The site on this DUF4315 family protein from Lachnospiraceae poses a problem of mixed chemistry. Its largely helical surface sets leucine, isoleucine and valine side chains beside charged and polar groups, so a binder must shield the former from water without leaving the latter unpartnered. The starting binder is a 64-residue minibinder with two helices. All structures and binding outcomes here are computed predictions, with no affinity measurements behind them.

Target sequence: MNRKIKKYLEEIDKTEKKMVELQAYLKGIKAALKEEENNEIIRSIRSKHYNSKELLEVLSGIQNGTVVLSKTGEIQKIEVKKEEPRNERLEKNM

Starting binder: SEEEESEEERERKKRIMKLLAKILAEDKAEIMKKLEESGEDDEEARELKRQMGKAIKEIMKELQ

A model of the two together, with the target as the first chain:
Amino acid sequence: MNRKIKKYLEEIDKTEKKMVELQAYLKGIKAALKEEENNEIIRSIRSKHYNSKELLEVLSGIQNGTVVLSKTGEIQKIEVKKEEPRNERLEKNM
Amino acid sequence: SEEEESEEERERKKRIMKLLAKILAEDKAEIMKKLEESGEDDEEARELKRQMGKAIKEIMKELQ
């Protein structure tokens, strides 16, 4: 067997094994990052001190699109119609 | 069609729903523990436990 061919085949094999190991390591890091991000979001929601009924209402609102949570767990209510508040104000101003 | 407007927004919603289900499960477990320790017949706590369990099941079904 040509010595250069053998050398390159061995280097290819070593490199492929390192790539597999790094890919597994990267997958683990990405999973750990996601879990830490999730824990931070949970901690933010818990800081709001919602009781069980309030949590169920938030969940229901998220499912039907009337409530949005920020990345930090801050609740933001989506208005049903953007123009309705203006109509109410128009009548009130009269 | 509006649901496919943003893949990132859909994934974020699923992530938030999963986290809320986890929070509900933790709160439900605390209610169950208190019900067992007290031995009292707390109708409101039992109803909350049932509602939380139902909500968790619905979330997990939607996340499939």
């Amino acid at each position: 067997m040509n010595r250069k061919i053998k050398k390159y085949l061995e280097e290819i094999d070593k490199t492929e094994k390192k790539m597999v190991e790094l890919q597994a390591y990267l997958k683990g890091i990405k999973a750990a990052l996601k879990e830490e991000e999730n824990n931070e979001i949970i901690r933010s929601i818990r800081s709001k001190h919602y009781n069980s009924k309030e949590l169920l209402e938030v969940l229901s609102g998220i499912q039907n699109g009337t409530v949005v949570l920020s990345k930090t767990g801050e609740i933001q209510k989506i208005e049903v119609k953007k123009e309705e508040p203006r109509n109410e104000r128009l009548e009130k101003n009269m | 069609s509006e649901e496919e407007e943003s893949e990132e927004e859909r994934e974020r919603k699923k992530r938030i729903m999963k986290l809320l289900a986890k929070i509900l499960a933790e709160d439900k477990a605390e209610i169950m523990k208190k019900l067992e320790e007290s031995g009292e017949d707390d109708e409101e706590a039992r109803e909350l436990k049932r509602q939380m369990g139902k909500a968790i099941k619905e979330i997990m079904k939607e996340l499939q």

Each step modifies the working design, the best so far, and is compared with it. Residues belong to the binder unless identified as the target's.

## Step 1

Per the model, M17L with E58S probably enhances recognition of the target. M17 touches target L59, I62 and Q63, whereas leucine keeps only I62. S58 gains a hydrogen bond to target Q63, while E44 loses its salt bridge to target K53. The new bond may outweigh the losses, though neither substitution is tested alone. Both are carried forward.

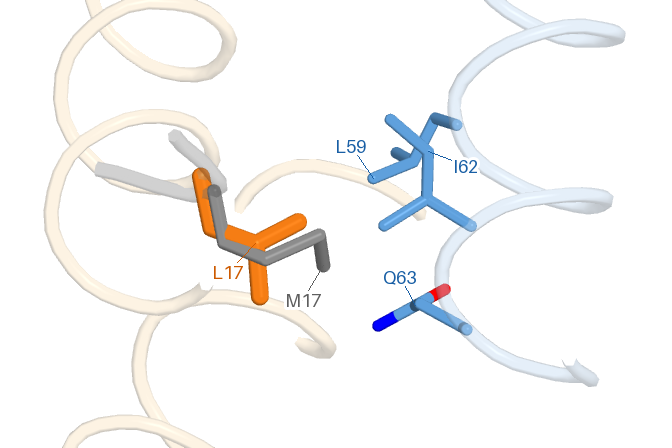
M17L beside target L59, I62 and Q63, with the old side chain gray, the new one orange and target residues blue. In every panel, a dashed line is a polar contact in that particular model; some don't hold up in repeat predictions, and the text doesn't count them.

## Step 2

In the E2Q, L20M and I23L variant, the binder's predicted hold is stronger. L20 only grazes the target, but the longer, flexible methionine reaches target L55, V58, L59 and I62, a plausible source of the gain. Residue 23 gives up target I42, keeps I45 and R46, and adds a backbone hydrogen bond to R46. K13 gains a bond to the target Q63 backbone; loop residue 2 makes no lasting contact. All three join the working design.

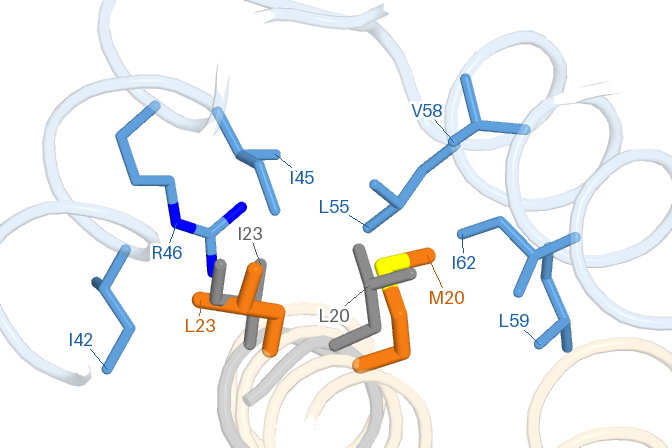
L20M and I23L with target I42, I45, R46, L55, V58, L59 and I62.

## Step 3

K13W, L19Y, M20Y and A55R are predicted to render the binder far less potent at binding. No reliable complex emerges. L19 and M20 normally fit against aliphatic target side chains, where rigid tyrosine rings may be too bulky.

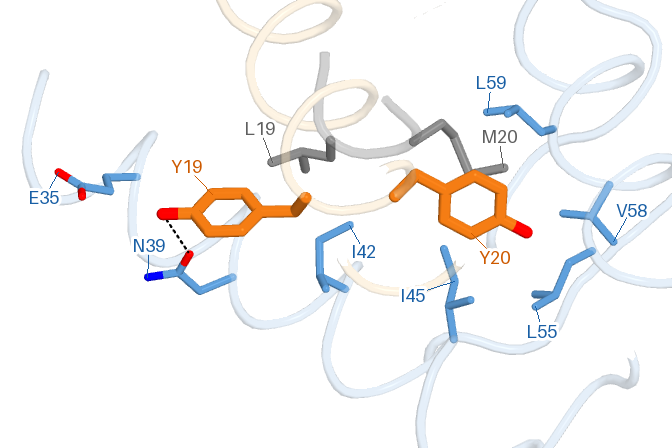
M20Y and L19Y near target I42, I45, L55, V58 and L59.

## Step 4

One would expect the R12P, L17I, L24I and I59A variant to bind about as tightly as the working design. Proline removes hydrogen bonds to the backbone of target L69 and S70, and alanine largely withdraws from target L59. Both new isoleucines reach that leucine, possibly compensating. None is adopted.

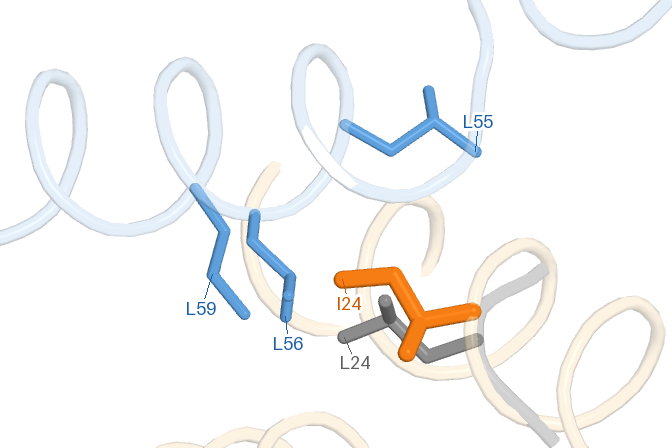
L24I with target L55, L56 and L59.

## Step 5

Per the model, L19I with D27E probably leaves recognition intact. Isoleucine preserves contact with target N38, I41 and I42. Residue 27 trades its salt bridge to target R46 for a hydrogen bond to target S52, suggesting that the bridge is replaceable. The working design stands.

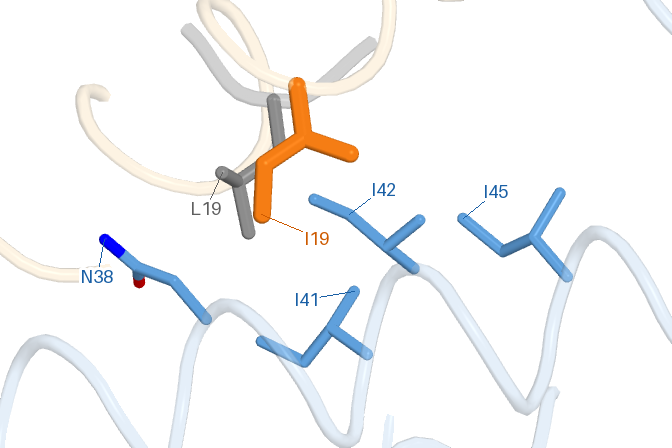
L19I with target N38, I41, I42 and I45.

## Step 6

With L17I, L19Q and I59V, the modelled hold on the target is weaker. Q19 meets the same residues as leucine but puts a polar amide against target I41 and I42, which probably carries a desolvation cost. K13 and R15 also lose hydrogen bonds, while V59 still touches target L59.

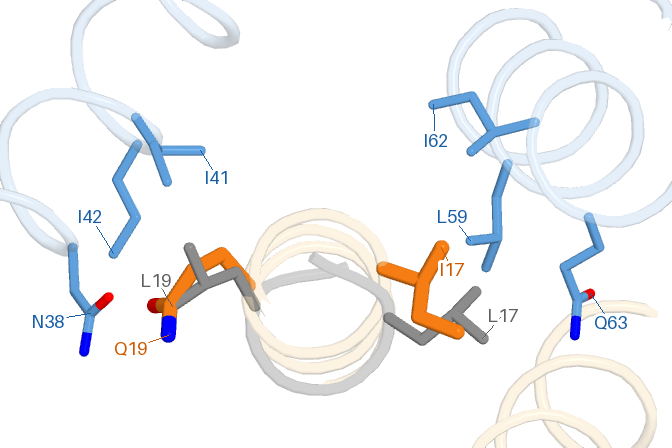
L19Q and L17I with target N38, I41, I42, L59, I62 and Q63.

## Step 7

D42S, M52Q, K61A and E62D are predicted to make binding far less potent. Positions 42 and 61 lie outside the interface, and D62 keeps the hydrogen bond to target Q63. The likeliest liability is Q52, which leaves target S52 and brings a polar group toward target L56. L23 also loses contact with target R46.

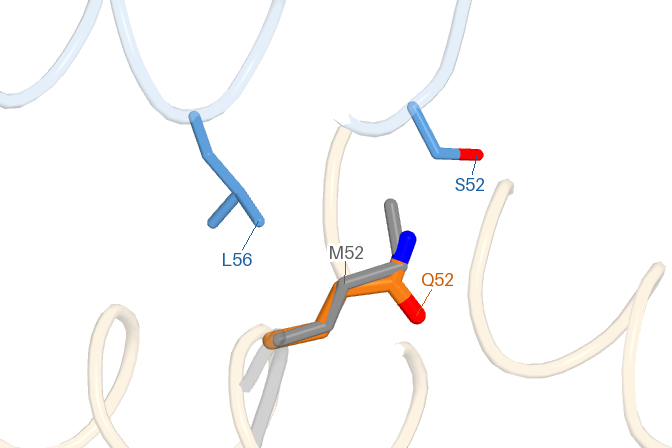
M52Q with target S52 and L56.

## Step 8

The L17I, L48E and Q51T variant is expected to bind far more weakly. Residues 17 and 20 both lose target I62, and M52 loses target L56. E48 gives up target K53 but hydrogen-bonds to target S52, while residue 51 remains marginal. Thinner nonpolar packing may contribute, although no single substitution can be blamed.

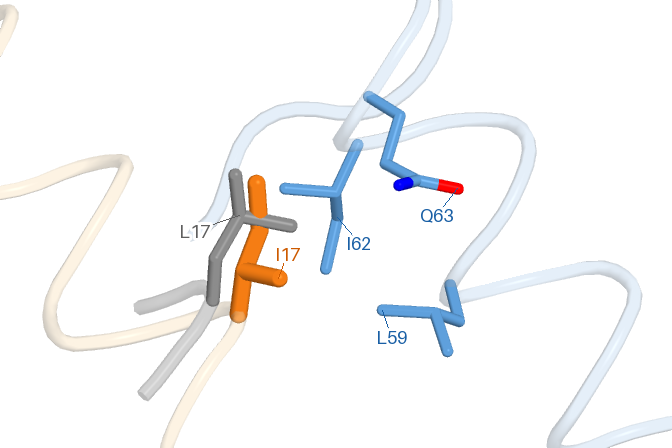
L17I with target L59, I62 and Q63.

## Step 9

According to the model, L17I, L24I and L48Y probably impair recognition severely. The binder cannot be placed with confidence. Both isoleucines are tolerated in step 4, so suspicion falls on tyrosine, which may not fit where L48 rests against target S52 and K53.

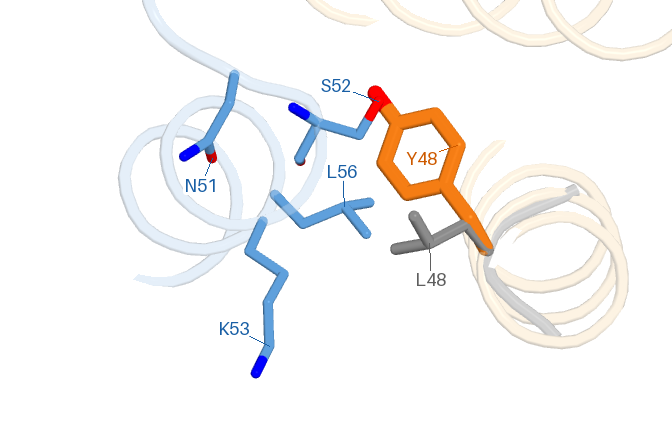
L48Y, overlaid on the earlier pose, near target N51, S52, K53 and L56.

## Step 10

In the I16P, L23Y and D27E variant, the computed hold is much weaker, and the binding geometry is unresolved. Proline may distort the first helix where I16 meets target I62 and L69, and tyrosine may crowd target I45 and R46. D27E, tolerated in step 5, is a less likely cause.

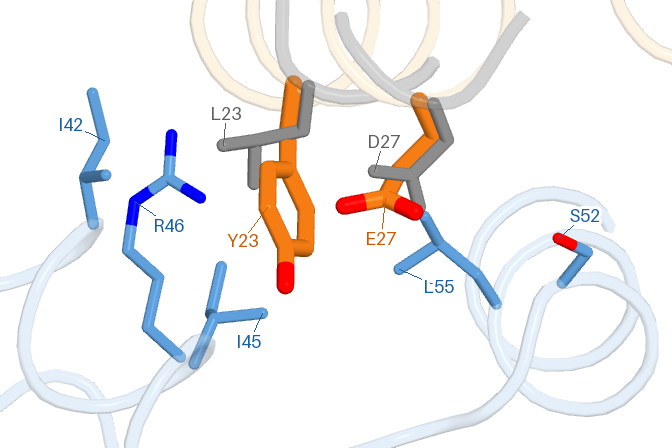
L23Y and D27E with target I42, I45, R46, S52 and L55.

## Step 11

L48E and S58R may leave the binder about equally potent in predicted binding. E48 keeps target S52 but loses K53, and R58 lacks serine's hydrogen bond to target Q63. Thus L48E alone seems unlikely to explain step 8, and the S58 bond appears dispensable. Neither substitution is kept.

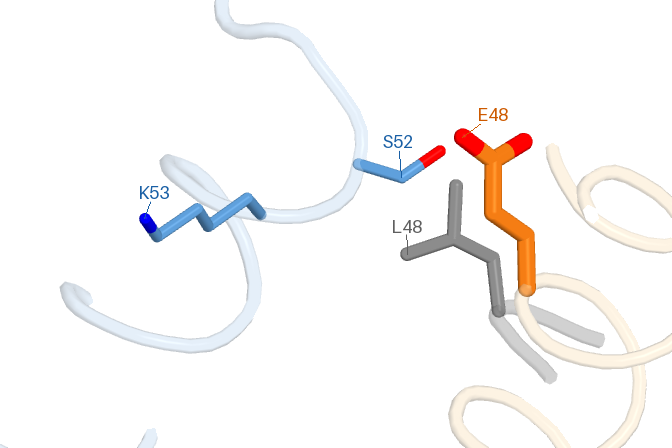
L48E with target S52 and K53.

## Step 12

One would expect the E5M, I16D, L19I and M52L variant to bind more tightly. D16 retains contact with target I62 and L69 and adds a hydrogen bond to the backbone of L69, a strand residue. I19 also reaches target L69, and R12 meets target V68. R15 exchanges its polar links to target K34, E37 and N38 for contact with I41 and a bond to the L69 backbone.

L52 preserves methionine's contacts, and M5 has no steady partner. Closer engagement of the target strand may explain the gain, though the contributions cannot be separated. All four enter the working design.

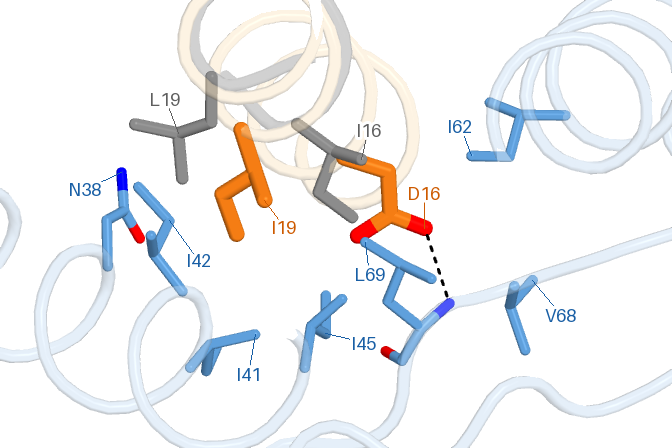
L19I and I16D with target N38, I41, I42, I62, V68 and L69.

## Step 13

Per the model, L17V, L24K and I59V probably impair recognition greatly. No dependable pose results. Lysine places a charge where L24 covers target L55 and L56, a likely penalty, and both valines shorten nonpolar side chains at the interface.

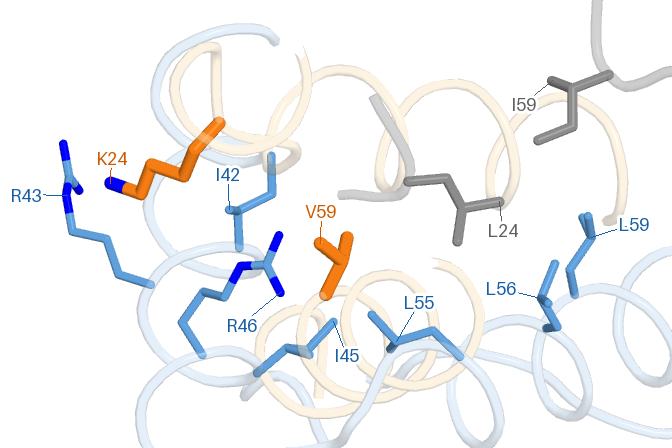
L24K and I59V, overlaid on the earlier pose, near target residues including L55, L56 and L59.

## Step 14

With K13F, I19L and Q51Y, the predicted hold is far weaker. The binder shifts, and residues 13 and 19 disengage, although Y51 meets target L56. Leucine serves at position 19 in earlier designs, so the aromatics are likelier causes, perhaps through loss of the K13 contacts with target I62 and Q63.

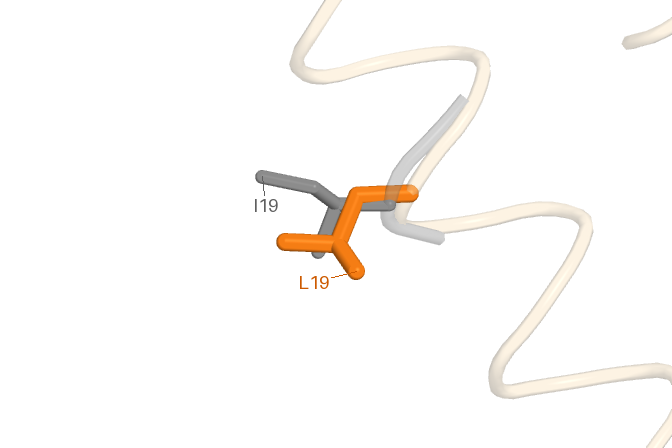
I19L, with the old binder overlaid on the new pose and no target residue close enough to draw.

## Step 15

I19V, K22I, D27E and Q51M are predicted to leave binding potency about the same. V19 and I22 keep their predecessors' partners, including target I42. Target R46 loses its contacts with residues 23 and 27, but E27 gains target L55 and M51 settles against target L56, possibly balancing the loss. The working design is unchanged.

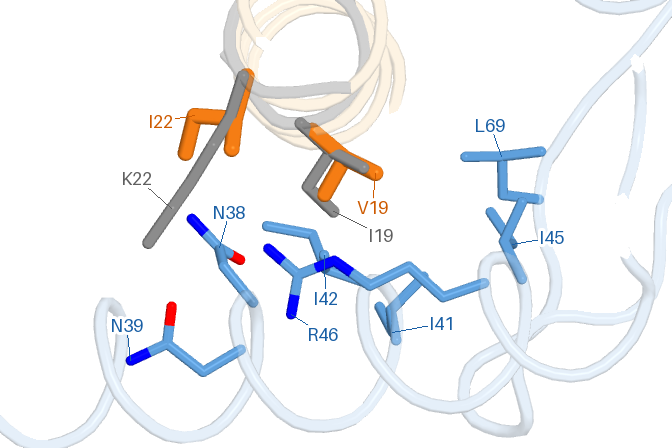
I19V and K22I with target N38, I41, I42, R46 and L69.

## Step 16

The L23P, L52M and E62A variant is expected to bind far more weakly, and it yields no credible complex. Proline lacks the backbone hydrogen donor that a helix needs and replaces a leucine touching target I45, R46 and L55, making it the leading suspect. Alanine also cannot reproduce the E62 bond to target Q63.

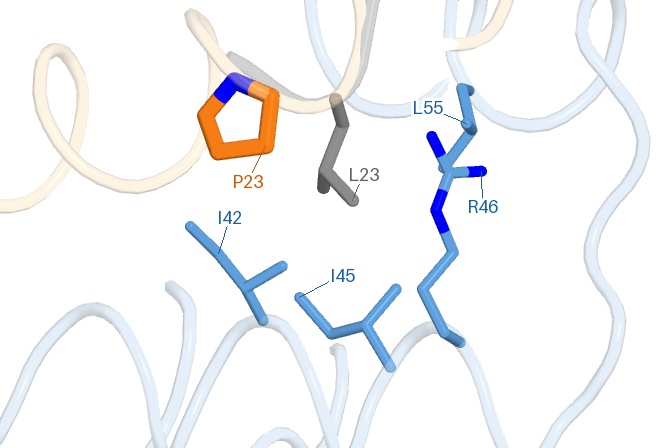
L23P, overlaid on the earlier pose, near target I42, I45, R46 and L55.

## Step 17

In the model, L17M with E44D probably leaves recognition intact. Methionine keeps target I62 and adds Q63. The shorter D44 loses the salt bridge to target K53, which E44 has regained in the working design. Position 17 therefore appears to accept either side chain. Neither substitution is retained.

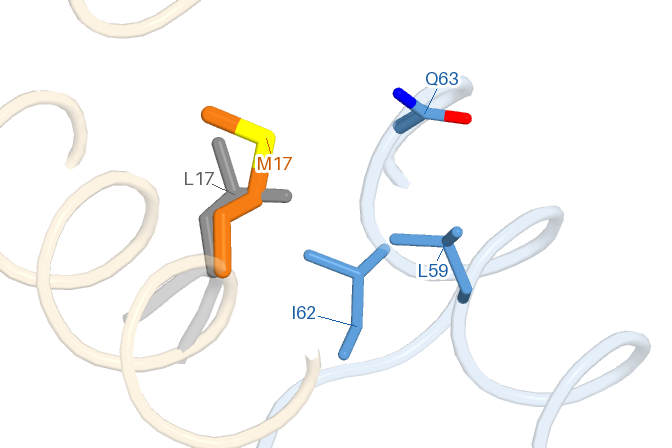
L17M with target L59, I62 and Q63.

## Step 18

In the I19G, L23M, D27N and A55V variant, the computed hold is much weaker. The pose is too uncertain to assign contacts. Glycine removes the side chain covering target N38, I41, I42 and L69 and may loosen the helix, while asparagine removes a charge paired with target R46.

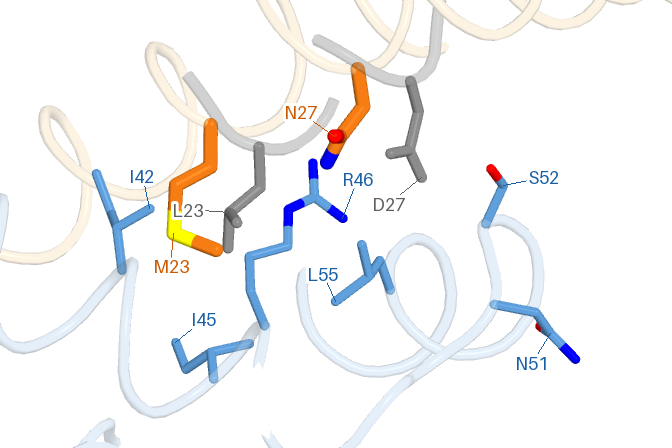
L23M and D27N, overlaid on the earlier pose, near target I45, R46, S52 and L55.

## Step 19

K13R, K22R and L24G are predicted to render binding far less potent. The binder moves, all three positions lose steady contact, and L48 and L52 leave target S52. Since the arginines conserve charge, removal of the L24 side chain from target L55 and L56 is the more plausible cause.

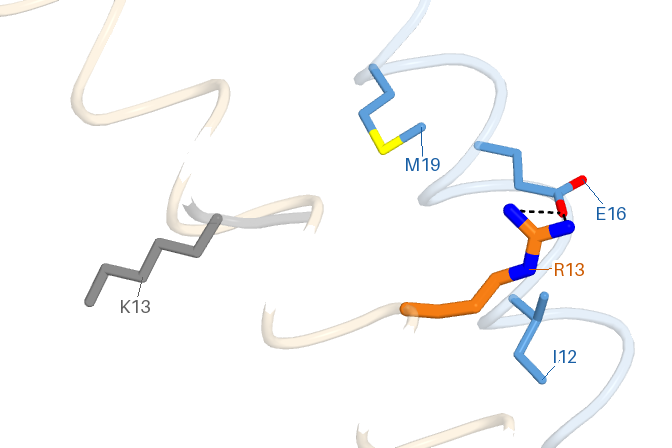
K13R, with the old binder overlaid on the new pose, near target I12, E16 and M19.

## The resulting interface

The best design is that of step 12, which carries E2Q, E5M, I16D, M17L, L19I, L20M, I23L, M52L and E58S. Its predicted binding is far better than that of the starting binder, and its interface is modelled with confidence.

Final binder: SQEEMSEEERERKKRDLKIMAKLLAEDKAEIMKKLEESGEDDEEARELKRQLGKAIKSIMKELQ

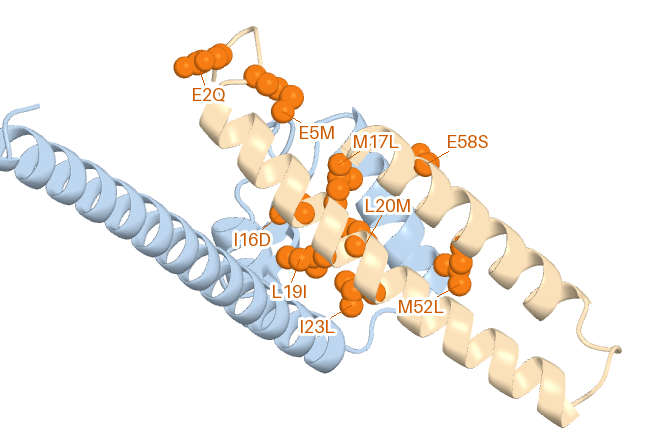
The final complex, with the target pale blue, the binder pale orange and side chains that differ from the start as orange spheres.

The predictions favor an aliphatic face on the binder's first helix: a branched residue at 19 against target I41 and I42, methionine at 20 against target L55, V58, L59 and I62, leucine at 23 beside target I45, and leucine or isoleucine at 24 over target L55 and L56. Leucine or methionine suits both position 17 and, on the second helix, position 52.

Around this core they favor polar groups that engage the target backbone, with K13 reaching target Q63 and R15 and D16 reaching target L69. Acidic residues complement target R46 and K53, although the salt bridges from 27 and 44 appear expendable. On the evidence of combined substitutions, the features to avoid are proline at 16 or 23, glycine or strongly polar side chains at 19 or 24, glutamine at 52, and bulky aromatics across the contact face.